# A nanobody against an actinomycete ester cyclase

Target, an ester cyclase from Actinomycetes: MTDLRELQRAVQQAWSGQRWDAWRATCADGYTFDPGIGVPLDLEQTMLWNIATFTAFPDFSEVVRHVYIDGNTVITEVLGQGGSAGEFRLFGSTLIPATGRRFELSYVKVLVFDERGLVIEDRQYQDWGSVRAQLGAV

Starting nanobody, numbered sequentially along its chain: EVQLVESGGGLVQAGGSLRLSCVASGITYNLDVAAWYRQPPGNERDWVATIIGGLKKYADSVKGRFTVSRDNAKNTLYLQMNSLEPEDTATYYCWDFLLNIWGQGTLVTVSS

Co-folded model of the target and the binder:
Amino acid sequence: MTDLRELQRAVQQAWSGQRWDAWRATCADGYTFDPGIGVPLDLEQTMLWNIATFTAFPDFSEVVRHVYIDGNTVITEVLGQGGSAGEFRLFGSTLIPATGRRFELSYVKVLVFDERGLVIEDRQYQDWGSVRAQLGAV
Amino acid sequence: EVQLVESGGGLVQAGGSLRLSCVASGITYNLDVAAWYRQPPGNERDWVATIIGGLKKYADSVKGRFTVSRDNAKNTLYLQMNSLEPEDTATYYCWDFLLNIWGQGTLVTVSS
Repeated sequence: MTDLRELQRAVQQAWSGQRWDAWRATCADGYTFDPGIGVPLDLEQTMLWNIATFTAFPDFSEVVRHVYIDGNTVITEVLGQGGSAGEFRLFGSTLIPATGRRFELSYVKVLVFDERGLVIEDRQYQDWGSVRAQLGAV
Repeated sequence: EVQLVESGGGLVQAGGSLRLSCVASGITYNLDVAAWYRQPPGNERDWVATIIGGLKKYADSVKGRFTVSRDNAKNTLYLQMNSLEPEDTATYYCWDFLLNIWGQGTLVTVSS
């Protein structure tokens, strides 16, 4: 029997620890990630997102505030924070410049698990405008 | 204040081409994460194309016919539309992800 709370925790711990082999093992074939842009990134594109995140914010950390489960879907309310120590570069462009400032953001993550307990759909909803304003990158 | 303004719409015969422009004003960054959507008459707004840095993604219905691009020196997003079909008739909107803002739209009508 699959315990979705334990599965979500394992995904988050692997991601937060930058344990990328472990994290990739939590993802199903056909995994997609939408960071709030309205179109899915595939697994390899998401790996670039993950690397870009910790390159820009090496001390980024998350605290799960609330967990909601419906069927095979786990929704978490998350408090994240980090300091800007590099550019957030993705697909050949700098999306957030390095500023040396810190940010804190409450956001929502949605993980849909397949019948094997692997993540098949990953969605994130956050206020990028707030992040940019706190970092002085408006 | 930040504004997105689309232009280049109009009436075109099926099989024709049209280039839409979306000019951003009041921003201090490039349109590096932006998209085109369209709303056919009486229907919901549909995704057309997205640019994310150097990555470009297209709806299946427009692949091979439409190309999204940008000119950072002019803060302008483009949509080159070739081999237009009557089903492409819609109001076309550009969207900026970072500020979550939309333009006012430009109408494209494709006649048979």

All structures and outcomes here are unverified predictions from a structural model.

## Contacts with the target's Ile37 and Phe91

The first variant put glutamate in place of the binder's Leu55 (CDR2) and asparagine in place of Phe97 (CDR3). Leu55 had rested on the target's Phe91, and Phe97 on its Gly36, Ile37 and Trp128. Predicted binding was greatly reduced, and the starting design remained the template. The model could not place the variant with confidence. Polar groups probably suited these hydrophobic patches poorly, though neither substitution could be blamed alone.

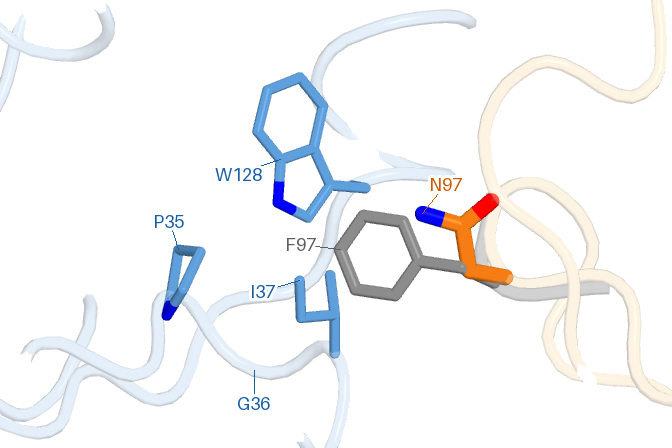
Asparagine in place of Phe97, laid onto the earlier pose near the target's Gly36, Ile37 and Trp128, with the old side chain gray, the new orange and target residues blue. Only one of the repeated predictions is pictured each time, with dashes for its possible hydrogen bonds; a bond that most other predictions lack is treated as absent in the text.

Next came valine in place of Phe97, together with leucine in place of Val33, a CDR1 residue touching the target's Leu95. Predicted affinity increased, and this variant became the template. Val97 kept only the Ile37 contact and the binder's Trp95 lost touch with Ile37, but Leu33 reached both Ile37 and Leu95. The pair may have distributed hydrophobic bulk better.

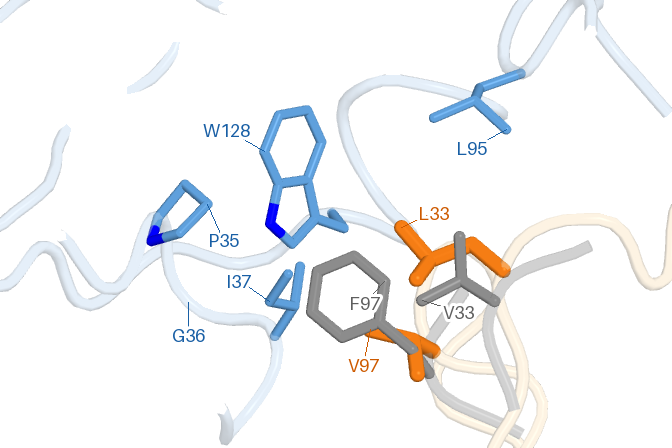
Valine in place of Phe97 and leucine in place of Val33, with the target's Ile37, Leu95 and Trp128.

## The CDR1 and CDR2 loops

Phenylalanine was tried in place of the binder's Tyr29, which had no consistent target contact. This was predicted to be harmful and was not kept. Phe29 made no lasting contact either, so the contacts did not explain the cost of removing the hydroxyl.

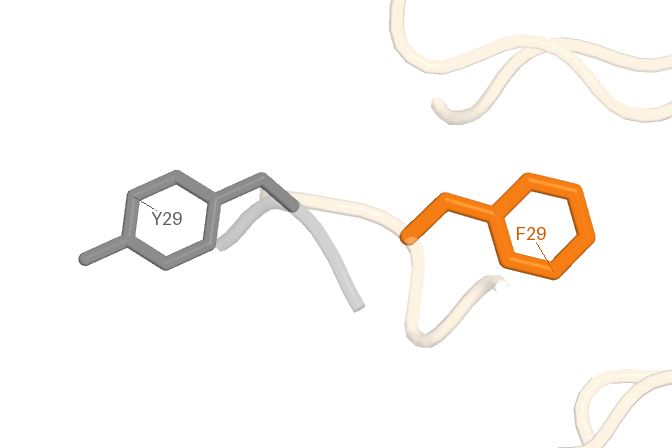
Phenylalanine in place of Tyr29, with the old binder laid onto the new pose and no target residue near enough to draw.

Another variant combined threonine in place of Ile52 with aspartate in place of Leu99. Ile52 had lain against the target's Ile37 and Phe91, and Leu99 against its Arg132. Predicted affinity decreased sharply, leaving the template as it was. No reliable pose emerged. Losing nonpolar surface at either position may have outweighed any attraction between aspartate and arginine.

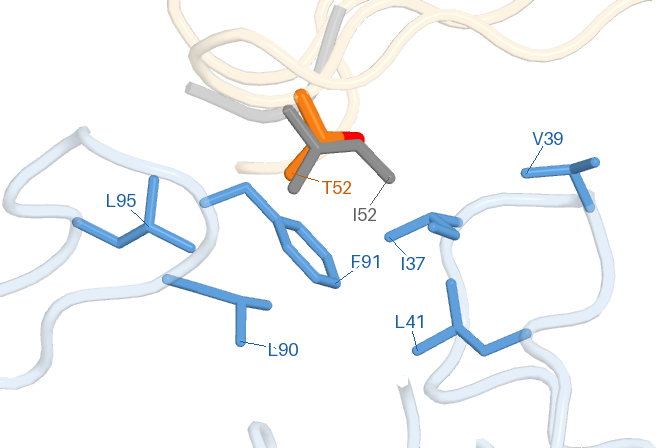
Threonine in place of Ile52, among the target's Ile37, Leu90, Phe91 and Leu95.

Glutamate was then put in place of Gly54, whose backbone hydrogen-bonded to that of the target's Phe91. Predicted binding was improved, and Glu54 joined the template. The backbone bond survived. Elsewhere, the binder's Tyr29 met Arg132 and its Trp95 regained Ile37, while Leu33 and Ile52 lost Ile37. Glutamate added no contact of its own, suggesting an indirect benefit, perhaps through loop shape.

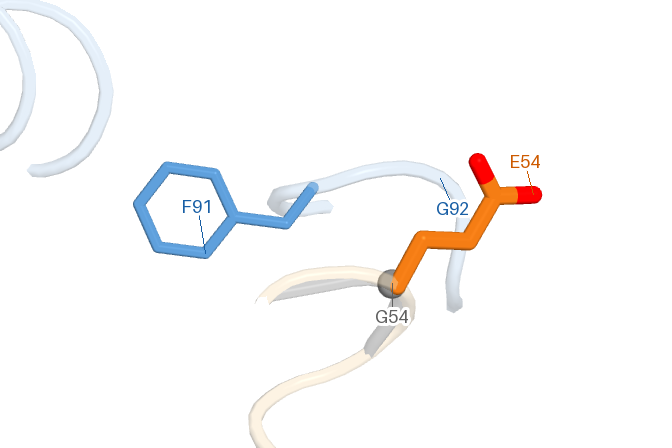
Glutamate in place of Gly54, beside the target's Phe91 and Gly92.

## CDR3 and the Trp128 helix

Arginine in place of Leu98 was paired with asparagine in place of Leu99. Leu98 had touched the target's Leu95, Trp128 and Arg132, with a backbone hydrogen bond to Gly129, while Leu99 had touched Arg132 and Val138. The pair was predicted to be very harmful and was discarded. Arg98 hydrogen-bonded to Leu95 and Arg132 but lost Trp128 and Gly129, and Asn99 only grazed Arg132. The new bonds apparently could not replace hydrophobic packing, and a positive charge beside Arg132 may have added to the cost.

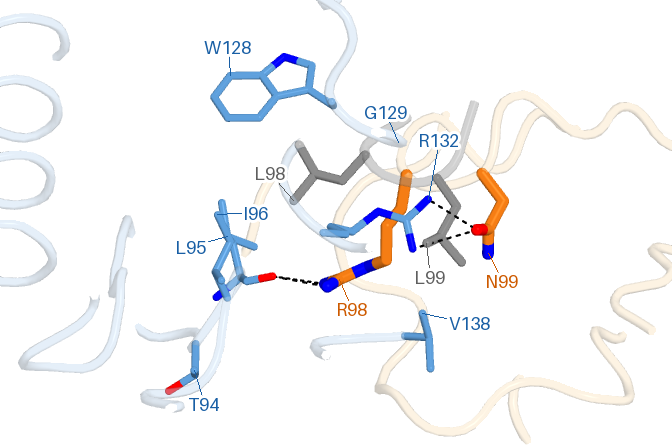
Arginine in place of Leu98 and asparagine in place of Leu99, with the target's Leu95, Trp128, Arg132 and Val138.

## Around the target's Gln45, Phe91 and Arg132

Threonine was tested in place of Leu55, which by now touched the target's Gln45 as well as Phe91. Predicted binding was much reduced, so leucine stayed. Thr55 retained Phe91 but not Gln45, and was probably too short and polar to fill the space between them.

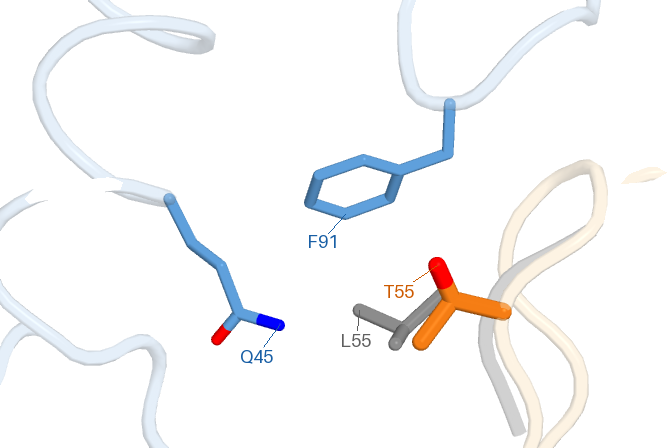
Threonine in place of Leu55, with the target's Gln45 and Phe91.

A further variant had tryptophan in place of Tyr29. In this template, the tyrosine hydrogen-bonded to the target's Arg132 and lay against Arg132, Ala137 and Val138. Predicted affinity decreased, and tyrosine was retained. Trp29 touched only Val138, and the binder's Thr28 lost its hydrogen bond to that residue's backbone. Both aromatic replacements lacked tyrosine's hydroxyl, which may have mattered, although Phe29 had fared poorly before any steady Arg132 bond appeared.

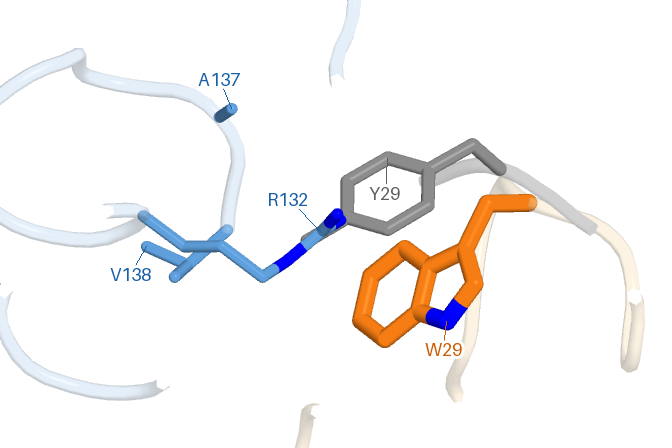
Tryptophan in place of Tyr29, near the target's Arg132, Ala137 and Val138.

Tyrosine was next put in place of Lys57, which lay along the target's Val39 and hydrogen-bonded to Gln45 and the Pro40 backbone. The substitution was predicted to be harmful and was dropped. Tyr57 kept the Val39 contact without the hydrogen bonds. Lysine likely fitted because its flexible hydrocarbon stem could cover Val39 while its amino group reached polar partners.

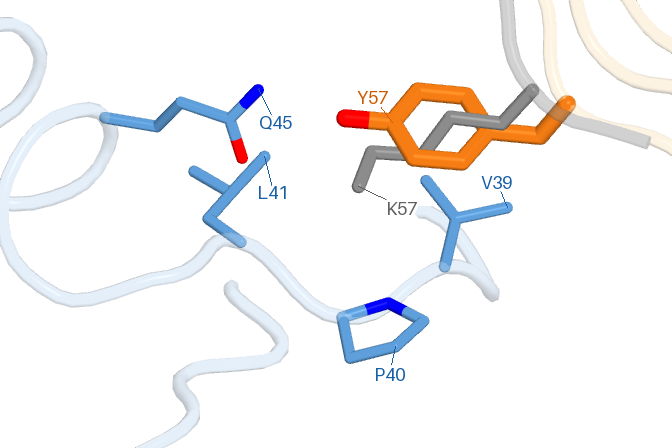
Tyrosine in place of Lys57, with the target's Val39, Pro40 and Gln45.

Aspartate was introduced in place of Gly53, which lightly brushed the target's Leu90, Phe91, Ser93 and Leu95. Predicted affinity decreased steeply, and glycine stayed. Asp53 pressed against Gly92 and Ser93, and the binder's framework Arg70 lost its hydrogen bond to Ser93. Unlike position 54, this site seemed to leave little room for a charged side chain.

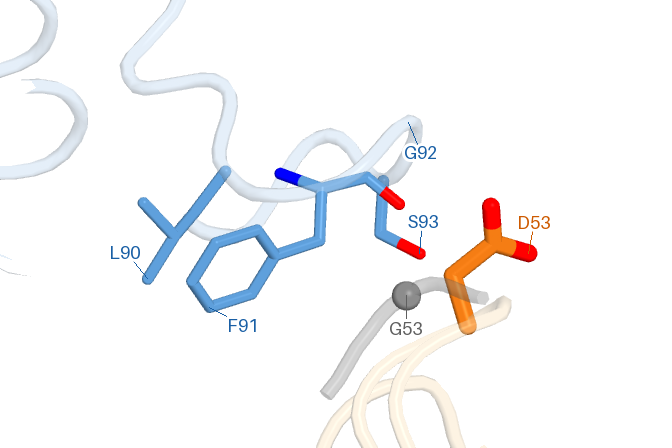
Aspartate in place of Gly53, by the target's Leu90, Phe91, Gly92 and Ser93.

## The target's Gly36 to Pro40 loop and nearby contacts

Proline was tried in place of the binder's Val97, which touched the target's Ile37. Predicted binding was essentially unchanged, and the template kept valine. Proline made the same contact, suggesting that either compact nonpolar residue sufficed.

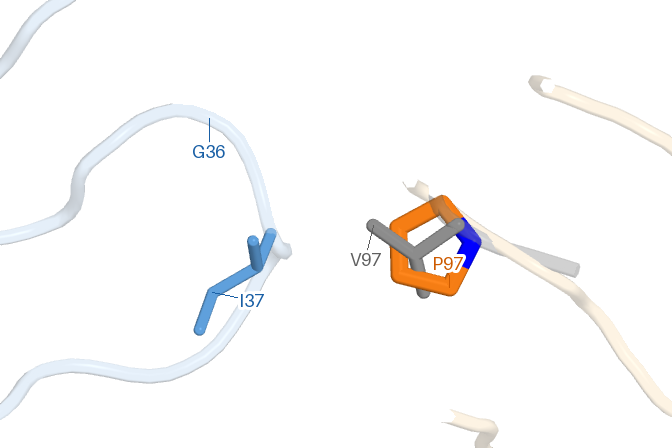
Proline in place of Val97, next to the target's Gly36 and Ile37.

Glutamine in place of Tyr29 was combined with phenylalanine in place of Thr50. Tyr29 had engaged the target's Arg132, Ala137 and Val138, and Thr50 its Val39. Predicted binding was strongly reduced, and neither was adopted. Phe50 reached Ile37 as well as Val39, but Gln29 held no stable contact and Leu99 lost Val138. The missing tyrosine or crowding at position 50 could have been responsible.

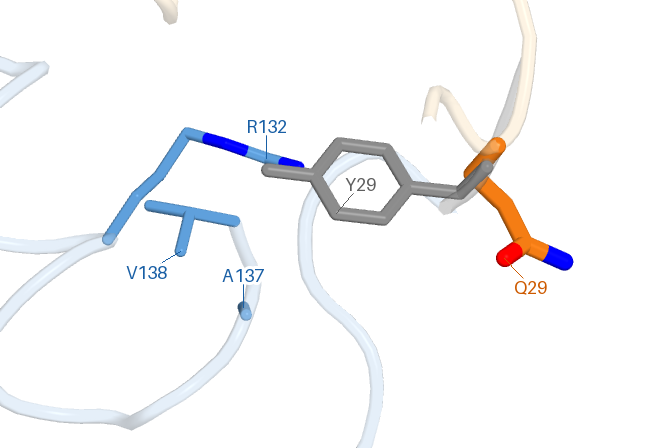
Glutamine in place of Tyr29, near the target's Arg132, Ala137 and Val138.

Phenylalanine was put in place of Leu55, the binder residue touching the target's Gln45 and Phe91. This was predicted to be highly harmful and was set aside. Phe55 touched the same partners, but Lys57 lost its hydrogen bond to Gln45, perhaps disturbed by the ring. Together with the threonine result, this suggested that leucine's size and shape mattered as well as its hydrophobicity.

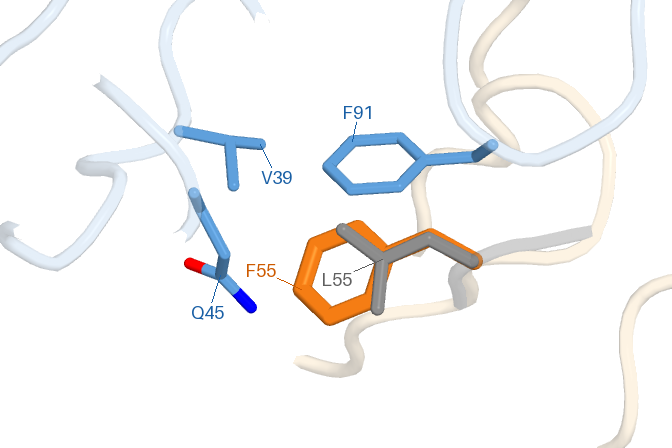
Phenylalanine in place of Leu55, with the target's Val39, Gln45 and Phe91.

## CDR1 and the target's Leu95 to Pro97 segment

Glutamine in place of Tyr29 was also paired with tyrosine in place of Leu98. Tyr29 had contacted the target's Arg132, Ala137 and Val138, and Leu98 its Leu95, Trp128, Gly129 and Arg132. Predicted affinity decreased, so the template stood. Gln29 hydrogen-bonded to the Val138 backbone, while Thr28 lost its bond there. Tyr98 kept leucine's packing partners but traded the Gly129 hydrogen bond for one to the Leu95 backbone. Arg98 had also lost Gly129, hinting that this bond mattered, though neither replacement was tested alone.

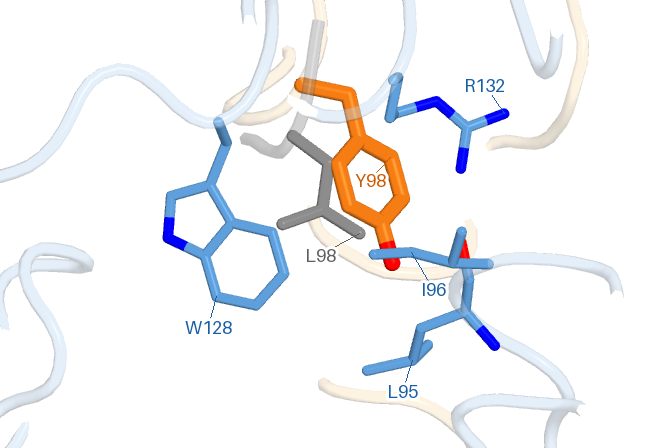
Tyrosine in place of Leu98, among the target's Leu95, Ile96, Trp128 and Arg132.

Glycine was then put in place of Asn30, a CDR1 residue without any persistent target contact. It was predicted to be helpful and entered the template. Gly30 made no steady contact either. The binder's Tyr29 gained the target's Pro97 and Leu33 regained Ile37, while Thr28 and Tyr29 lost Val138 and Trp95 lost Ile37. Glycine's backbone freedom may have let CDR1 settle differently.

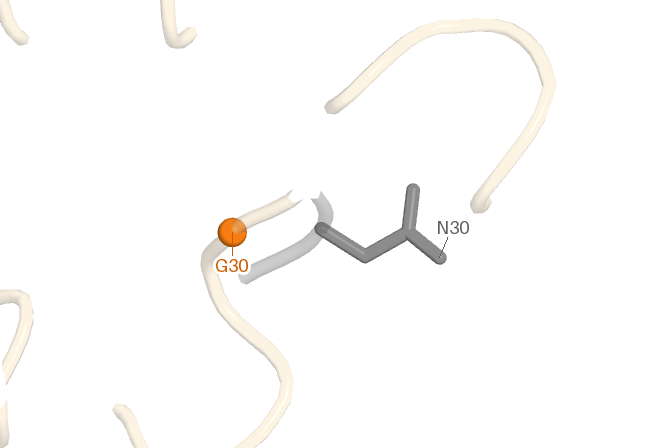
Glycine in place of Asn30, with no target residue near enough to draw.

## What the target asks of a binder

The best design carried Gly30, Leu33, Glu54 and Val97. Its interface was modelled with confidence, and its predicted binding was greatly improved over the start.

Final sequence: EVQLVESGGGLVQAGGSLRLSCVASGITYGLDLAAWYRQPPGNERDWVATIIGELKKYADSVKGRFTVSRDNAKNTLYLQMNSLEPEDTATYYCWDVLLNIWGQGTLVTVSS

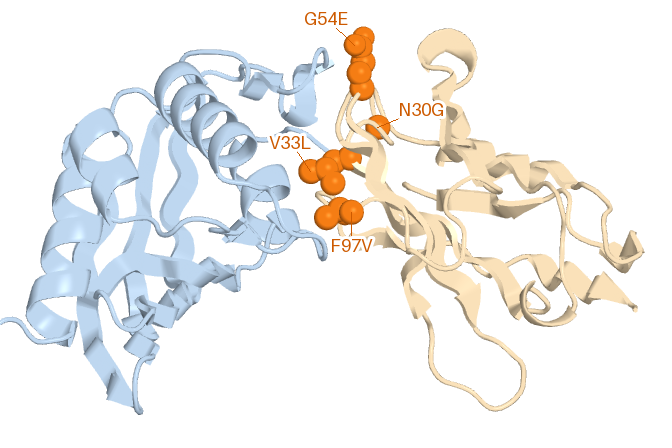
The final complex, with the target pale blue, the binder pale orange and side chains that differ from the start as orange spheres.

The predictions favored a largely hydrophobic interface with closely matched side chains. The binder's Leu33 and a compact valine or proline at 97 covered the target's Ile37, while Trp47 and Thr50 met Val39. Ile52 and Leu55 lay against Phe91, with leucine preferred to both threonine and phenylalanine at 55. Leu98 and Leu99 together covered the target's Leu95, Trp128, Arg132 and Val138.

Polar contacts were favored at particular sites: Lys57 with the target's Pro40 and Gln45, the Glu54 backbone with Phe91, and the Leu98 backbone with Gly129. The predictions also preferred tyrosine at 29 and glycine at 30 and 53. They argued against aspartate at 53, tyrosine at 57 and, on the evidence of paired substitutions only, polar or charged replacements at 52, 97, 98 and 99.